The target was a WYL domain-containing protein, with this sequence: MNVYEALAEMRRLSEEDRSFSFSFMSYNPTKGTSDGIVYVRRGVLRHRETKEHNKNADLIEGYTDLETGEPRRFYQPLLMTFNGQKLILV

The starting nanobody, numbered sequentially along its chain, was: EVQLVESGGGLVKPGGSLRLSCAASGFTFSEYIMAWFRQAPGKEREFVSAIFVEGFTAYADSVKGRFTISRDNAKNSLYLQMNSLRAEDTAVYYCAADREDSGGSGRESYTVWGQGTLVTVSS

A model of the two together, with the target as the first chain:
């Protein structure tokens, strides 16, 4: 499964209110650093914001961590696993 | 200087109410996701509530229906109305800011933090 197929499946499941697990490499674009891999045990994607309020909206996926209720984000190219399956970059 | 300063904490009886405020300076407040976190003694810091630039709000399940987050961009201020307070709400409450288009992903996404304000709910 490649990253684009995983993102499409994550979006499909989220529209059905079904959670999934995934992991991604964290990234701080202001500092240019990473604090390592983030694991999400139960998550759903949020609806996208408009581009006029988020310059990176095309690269960023918003999600809710269902274990805490916290809304968080990840960068699409940094997605690493989906439901236990390692992903390949296209 | 980028700064967040919380206020409004105090001692309140169970069932009571408090309103927390967070004053922001040194950055363009209206461009940030704003959030409240809390930390009880001996526990990890936990998410309470967030409000997005477009007005979307999120709450931890433990506070949903009792707490209301709001912001006033003209005053560079974030608020948390806390109603029906319980002993388990006792914690230091922190204001935090996350710039959606230039902030981090993952756990480090909130790059600006306040010093905290103590809320004690006790008989």
């Amino acid at each position: 499964m490649n990253v684009y197929e995983a993102l499409a499946e994550m979006r499909r499941l989220s529209e059905e209110d079904r959670s999934f697990s995934f992991s991604f490499m964290s990234y701080n674009p202001t500092k240019g650093t990473s604090d390592g891999i983030v694991y999400v045990r139960r998550g759903v994607l949020r609806h996208r914001e408009t581009k006029e309020h988020n310059k990176n909206a095309d690269l960023i996926e918003g999600y809710t961590d269902l274990e805490t209720g916290e809304p968080r984000r990840f960068y699409q190219p940094l997605l690493m696993t989906f439901n236990g399956q390692k992903l390949i970059l296209v | 200087e980028v700064q967040l300063v919380e206020s409004g904490g105090g001692l309140v009886k169970p069932g009571g109410s408090l309103r927390l405020s967070c004053a922001a300076s040194g950055f363009t407040f209206s461009e940030y996701i704003m959030a409240w976190f809390r930390q009880a003694p001996g526990k990890e810091r936990e998410f309470v509530s967030a409000i997005f630039v477009e007005g979307f709000t999120a709450y931890a399940d433990s506070v949903k229906g009792r707490f209301t987050i709001s912001r006033d961009n003209a005053k560079n201020s974030l608020y948390l109305q806390m109603n029906s307070l319980r002993a388990e709400d006792t914690a230091v409450y922190y204001c935090a800011a996350d710039r959606e288009d230039s902030g981090g992903s993952g756990r480090e996404s909130y790059t600006v933090w306040g010093q905290g304000t103590l809320v004690t709910v006790s008989s």

All structures and binding effects described here were predicted by computation, and none was measured in a laboratory.

The first candidate had alanine in place of Gly103, in CDR3, and its predicted grip on the target was no tighter or looser than before. The glycine had grazed target Tyr27, Arg73 and Tyr75, whereas the alanine rested against Ile60 and Tyr75. This small hydrophobic contact brought no clear gain, so the starting nanobody remained the working design.

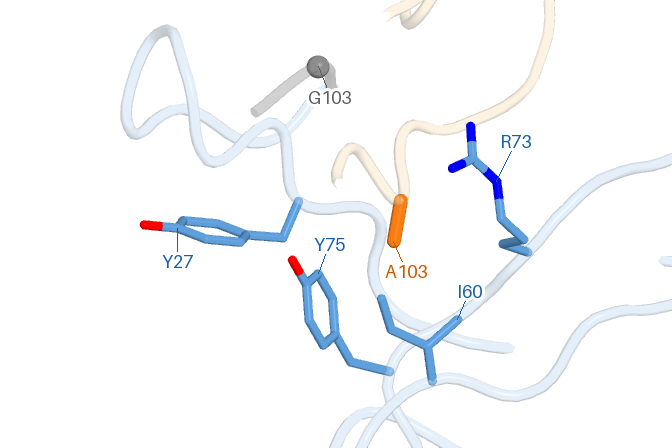
Alanine in place of Gly103, with the old residue gray, the new one orange, and target Tyr27, Ile60, Arg73 and Tyr75 blue. Throughout, dashed lines are the polar contacts of just the one model drawn; the description keeps to bonds found in a majority of the models.

With phenylalanine in place of Ser105, also in CDR3, the modelled complex stayed about as stable as before. The serine had only brushed target Ser26. The ring lay against target Arg73, Phe74 and Tyr75, and binder Gly104 gained a main-chain hydrogen bond with Arg73. The contacts did not explain why this failed to help, and the mutation was dropped.

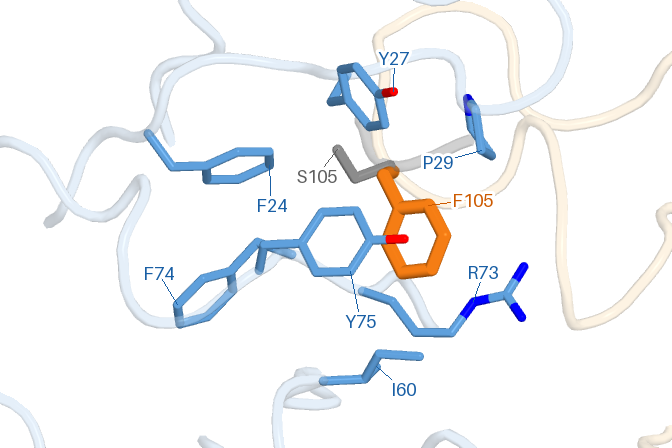
Phenylalanine in place of Ser105, with target residues including Arg73, Phe74 and Tyr75.

As for glycine in place of Ser102 in CDR3, the nanobody was predicted to bind about as well as before. The serine had skimmed target Asn28 and Pro29, and glycine kept only the touch on Pro29. The hydroxyl apparently contributed little, though serine stayed.

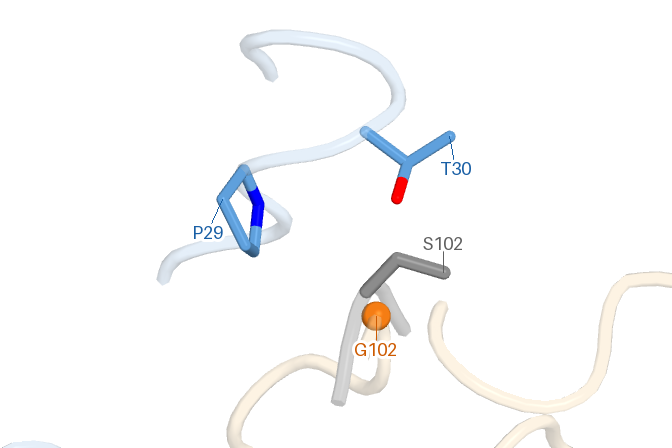
Glycine in place of Ser102, with target Pro29 and Thr30.

With asparagine in place of Glu54 in CDR2 and leucine in place of Arg107 in CDR3, the candidate was predicted to be an inferior binder. Glu54 had hydrogen-bonded to target His53 while lying against the similarly charged Glu49, and Arg107 had no consistent partner. The variant could not be placed reliably on the target, so it was discarded with neither mutation singled out.

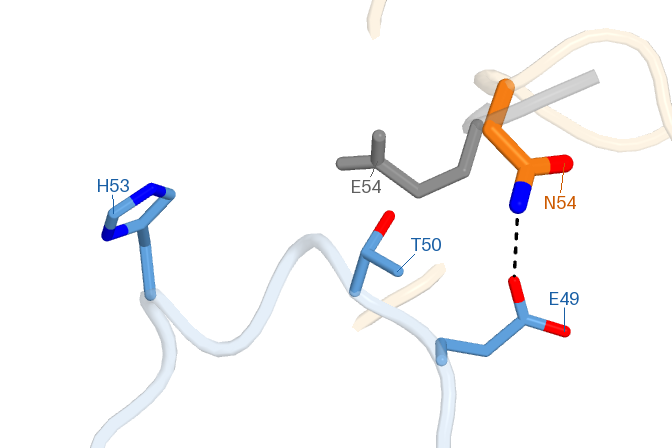
Asparagine in place of Glu54, with target Glu49, Thr50 and His53.

When tyrosine was introduced in place of Ile33, in CDR1, the computed verdict for binding was no change. A faint contact with target Arg73 gave way to one with Pro71. Elsewhere, binder Glu108 met target Asn28, but binder Phe56 left target Arg46 and binder Glu100 approached the target's acidic Glu49. These changes may have cancelled out, and isoleucine stayed.

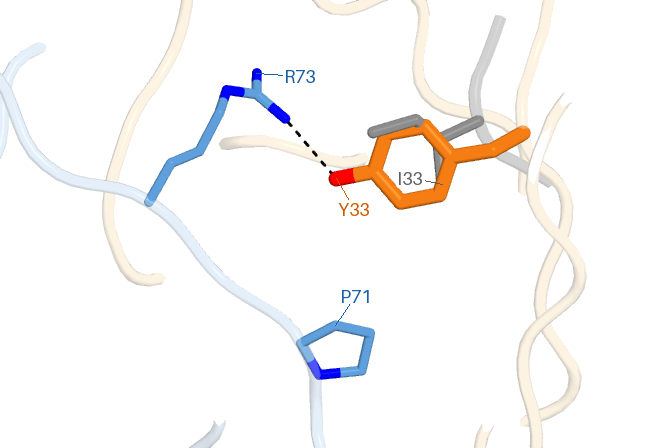
Tyrosine in place of Ile33, with target Pro71 and Arg73.

The variant with valine in place of Phe52 in CDR2 and serine in place of Gly106 in CDR3 had a looser predicted grip. Phe52 had leaned on target Arg46 and Pro71, while Gly106 had grazed Ser26, Val38 and Arg72. No dependable binding geometry emerged, and both mutations were dropped. Lost bulk at 52 or lost backbone freedom at 106 could have been responsible.

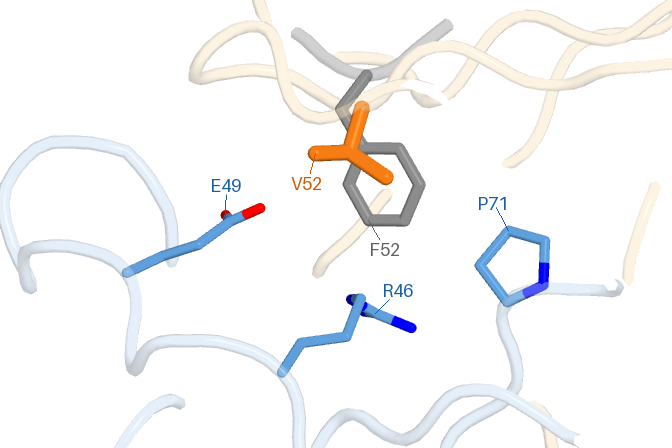
Valine in place of Phe52, with target Arg46, Glu49 and Pro71.

Owing to aspartates in place of Glu100 and Tyr110, both in CDR3, the modelled complex weakened greatly. The original contacts had been slight, Glu100 with target Asn54 and Arg73, and Tyr110 with target Glu70. A new carboxylate near Glu70 might have been repelled, but the discarded candidate's placement was too uncertain to tell.

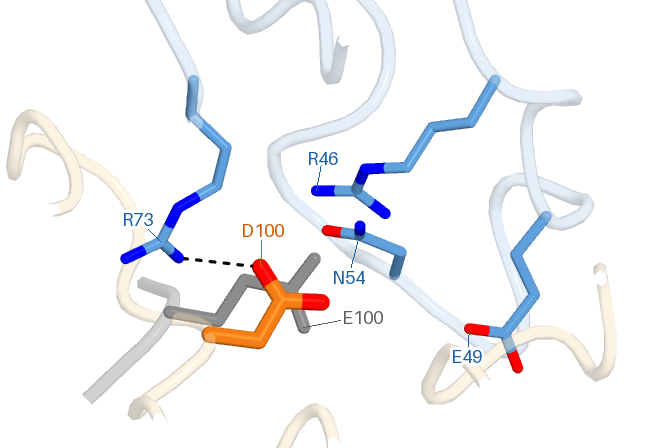
Aspartate in place of Glu100, with target Arg46, Glu49, Asn54 and Arg73.

As for leucine in place of Glu54, predicted binding ended up about where it had been. Leucine removed the like-charge pairing with target Glu49 and still lay against His53, without the hydrogen bond. The backbone of binder Gly103 gained a hydrogen bond to target Tyr75, while binder Phe56 lost target Arg46. It looked like an even trade and was not kept.

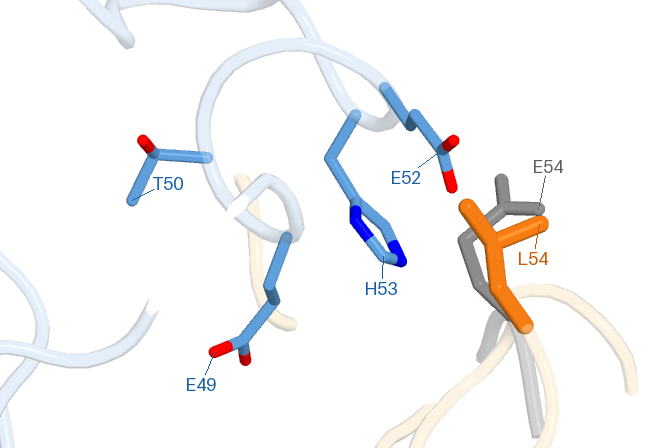
Leucine in place of Glu54, with target Glu49, Thr50, Glu52 and His53.

With threonine installed in place of Gly106, the model gave an equivalent binder. Threonine made fuller contact than glycine, settling against target Ser26 and Asp35, and the backbone of binder Ser105 hydrogen-bonded to target Arg72. Binder Glu54 lost its packing against target His53, perhaps offsetting this, and glycine remained.

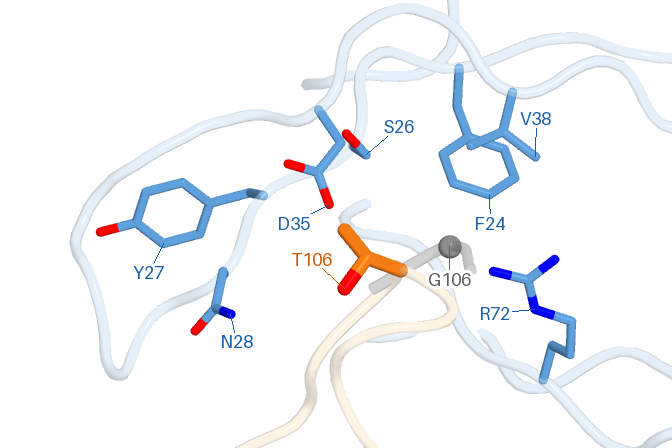
Threonine in place of Gly106, with target residues including Ser26, Asp35, Val38 and Arg72.

For threonine in place of Ser102 together with glutamine in place of Ser105, the predicted verdict was no change in binding. Thr102 sat more firmly on target Pro29, but Gln105 only skimmed Ser26, Tyr27, Val38 and Arg72. Binder Glu100 also drew near the like charge of target Glu49. Neither mutation was retained.

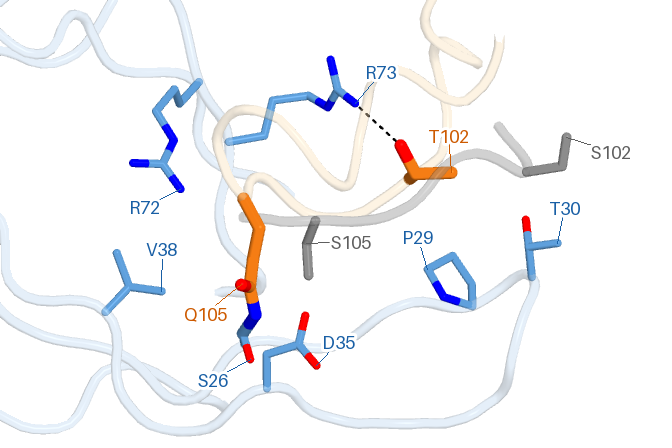
Threonine in place of Ser102 and glutamine in place of Ser105, with target residues including Ser26, Pro29, Val38 and Arg72.

The candidate with leucine in place of Phe52 and asparagine in place of Ser102 had a tighter predicted grip. Leucine kept the hydrophobic contact with target Pro71 but gave up Arg46. Where serine had hardly engaged, Asn102 rested on target Pro29, hydrogen-bonded to Thr30 and bonded through its backbone to Arg73. Those polar contacts were a plausible source of the gain, although neither mutation was tested alone. Both entered the working design.

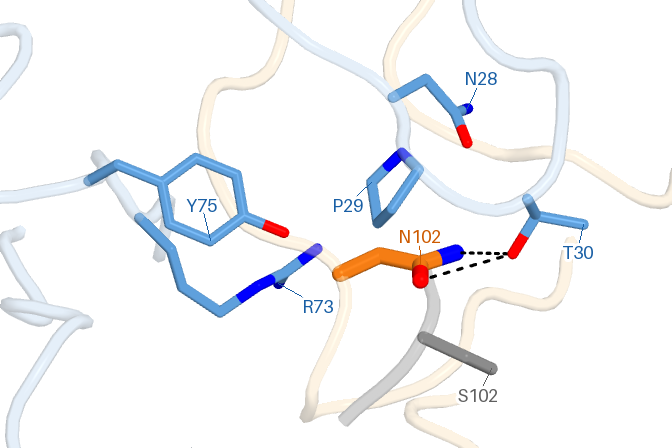
Asparagine in place of Ser102, with target Asn28, Pro29, Thr30, Arg73 and Tyr75.

Owing to tyrosine in place of Arg107 and arginine in place of Tyr110, the computed complex weakened sharply. Arg107 had by now been hydrogen-bonding to the backbone of target Asp35, whereas Tyr107 lay against Arg72. Arg110 found no lasting partner, losing the tyrosine's light touch on target Glu70. The nanobody shifted, and its Gly106 backbone lost a hydrogen bond to target Arg72. The lost bonds may have been steadying the loop, and the pair was rejected.

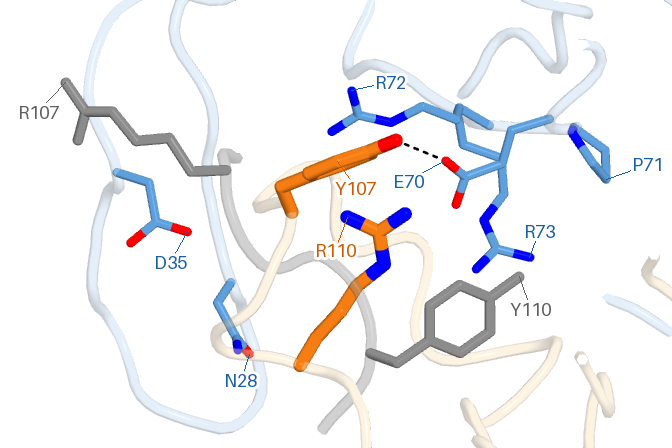
Tyrosine in place of Arg107 and arginine in place of Tyr110, with target residues including Asp35, Glu70 and Arg72.

As for aspartate in place of Glu54, the nanobody was expected to bind about as well as the working design. The glutamate had been resting on target Thr50, while the shorter acid sat near the negative Glu49. Binder Ile33 gained contact with target Arg73, possibly compensating, and glutamate stayed.

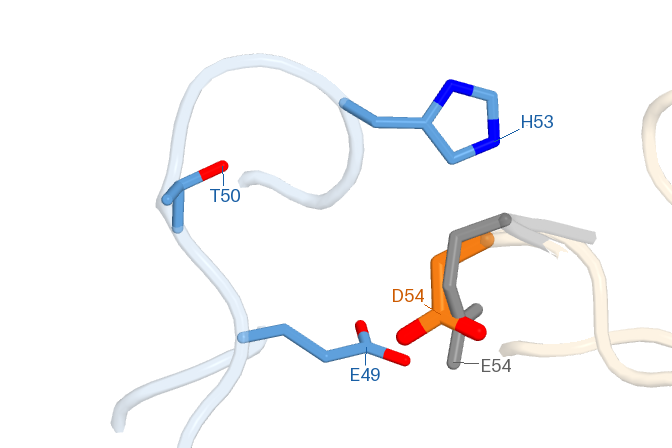
Aspartate in place of Glu54, with target Glu49, Thr50 and His53.

With aspartate in place of Thr111, in CDR3, the candidate was modelled as an equivalent binder. Packing against target Lys31 was exchanged for a hydrogen bond to Asn28, and the backbone of binder Arg99 gained one to target Arg73. Such bonds may only repay the cost of displacing water, and the mutation was left behind.

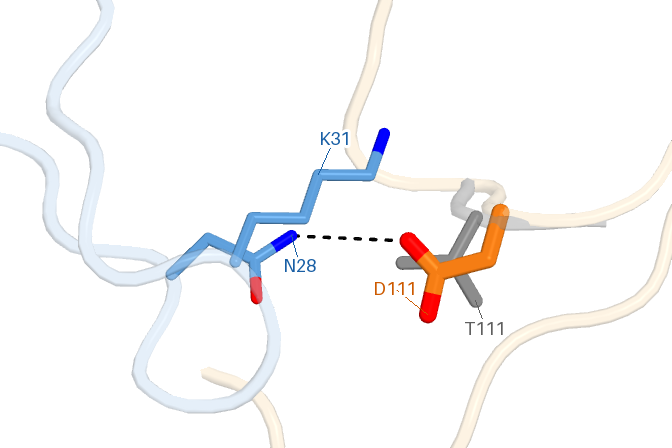
Aspartate in place of Thr111, with target Asn28 and Lys31.

When tyrosine in place of Asn102 was combined with alanine in place of Gly103, the computed verdict was unchanged binding. Tyr102 left target Pro29 and Thr30 to lie against Tyr27 and Asn28 and hydrogen-bond to Asp35, keeping the backbone bond to Arg73. Ala103 formed a main-chain hydrogen bond with target Tyr27 and nestled against Arg73, Phe74 and Tyr75. As the nanobody shifted, its Asp101 reached target Pro29 and its Arg107 released target Asp35. The working design stood.

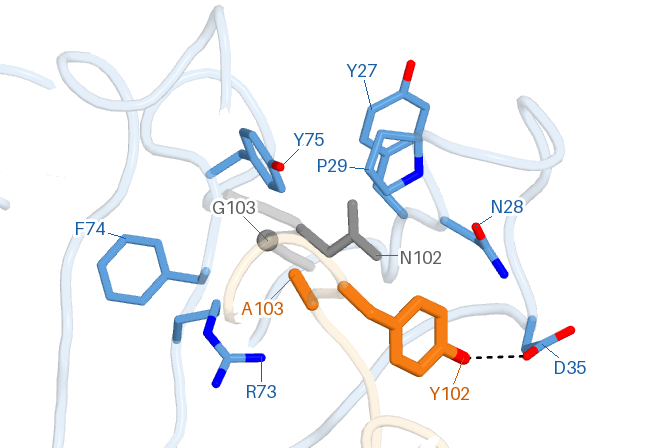
Tyrosine in place of Asn102 and alanine in place of Gly103, with target residues including Tyr27, Asn28, Asp35, Phe74 and Tyr75.

With only alanine in place of Gly103, the predicted grip was tighter than the working design's. Glycine's glancing contacts gave way to a main-chain hydrogen bond with target Tyr27 and packing against Phe74 and Tyr75. The nanobody repositioned, bringing its Ile33 against target Arg73, its Asp101 against Pro29 and its Arg99 into a hydrogen bond with Thr30. Binder Asn102, Gly106 and Arg107 lost their bonds to target Thr30, Arg72 and Asp35, respectively. The same mutation had been neutral in the starting nanobody, so its benefit apparently depended on Leu52, Asn102 or both, and tyrosine at 102 seemed to have cancelled it. Ala103 joined the working design.

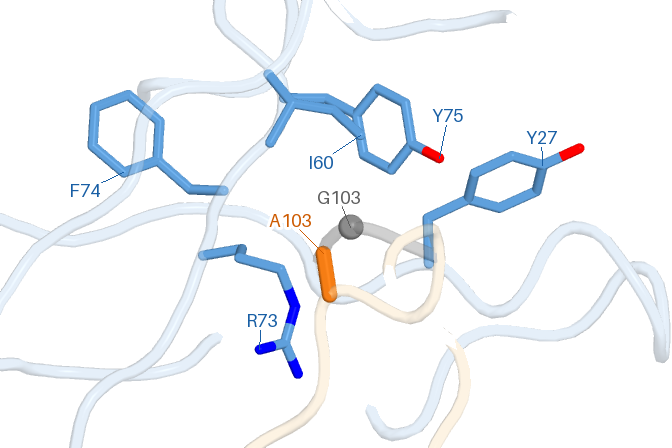
Alanine in place of Gly103, with target Tyr27, Ile60, Arg73, Phe74 and Tyr75.

With threonine in place of Arg99, in CDR3, the modelled complex held together as before. The hydrogen bond to target Thr30 disappeared and threonine merely brushed Arg73, suggesting that the bond was dispensable. Arginine was retained.

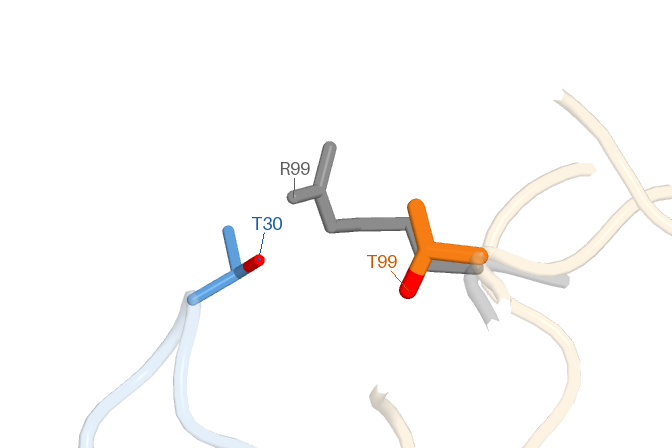
Threonine in place of Arg99, with target Thr30.

The best design overall carried Leu52, Asn102 and Ala103, and was predicted to bind far better than the start, with a confidently modelled interface: EVQLVESGGGLVKPGGSLRLSCAASGFTFSEYIMAWFRQAPGKEREFVSAILVEGFTAYADSVKGRFTISRDNAKNSLYLQMNSLRAEDTAVYYCAADREDNAGSGRESYTVWGQGTLVTVSS

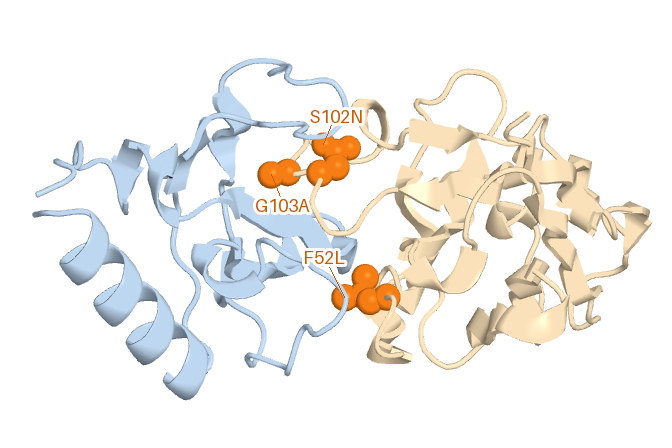
The whole final complex, with the target pale blue, the binder pale orange and the side chains that differ from the start as orange spheres.

The predictions favored a hydrophobic cradle for target Pro71, formed by binder Phe47, Ala50, Leu52 and Ala58, with Phe56 against target Arg46. They also placed an acid, binder Asp98, in salt bridges with target Arg72 and Arg73. Of these binder positions only 52 was varied, so the case for the others rested on contacts alone. In CDR3, the backbone of residues 100 to 104 hydrogen-bonded to target Tyr27, Arg72, Arg73 and Tyr75. Alongside leucine at 52, the favored combination there was a compact polar asparagine at 102 and an alanine at 103, small enough to tuck against target Phe74 and Tyr75.

Extra bulk alone at binder 33, 105 or 106 brought no predicted benefit, nor did leucine or aspartate at 54. The combinations to avoid were Asn54 with Leu107, Val52 with Ser106 and, above all, the pairs that put a charged residue in place of Tyr110, although the accompanying mutations may have shared the blame.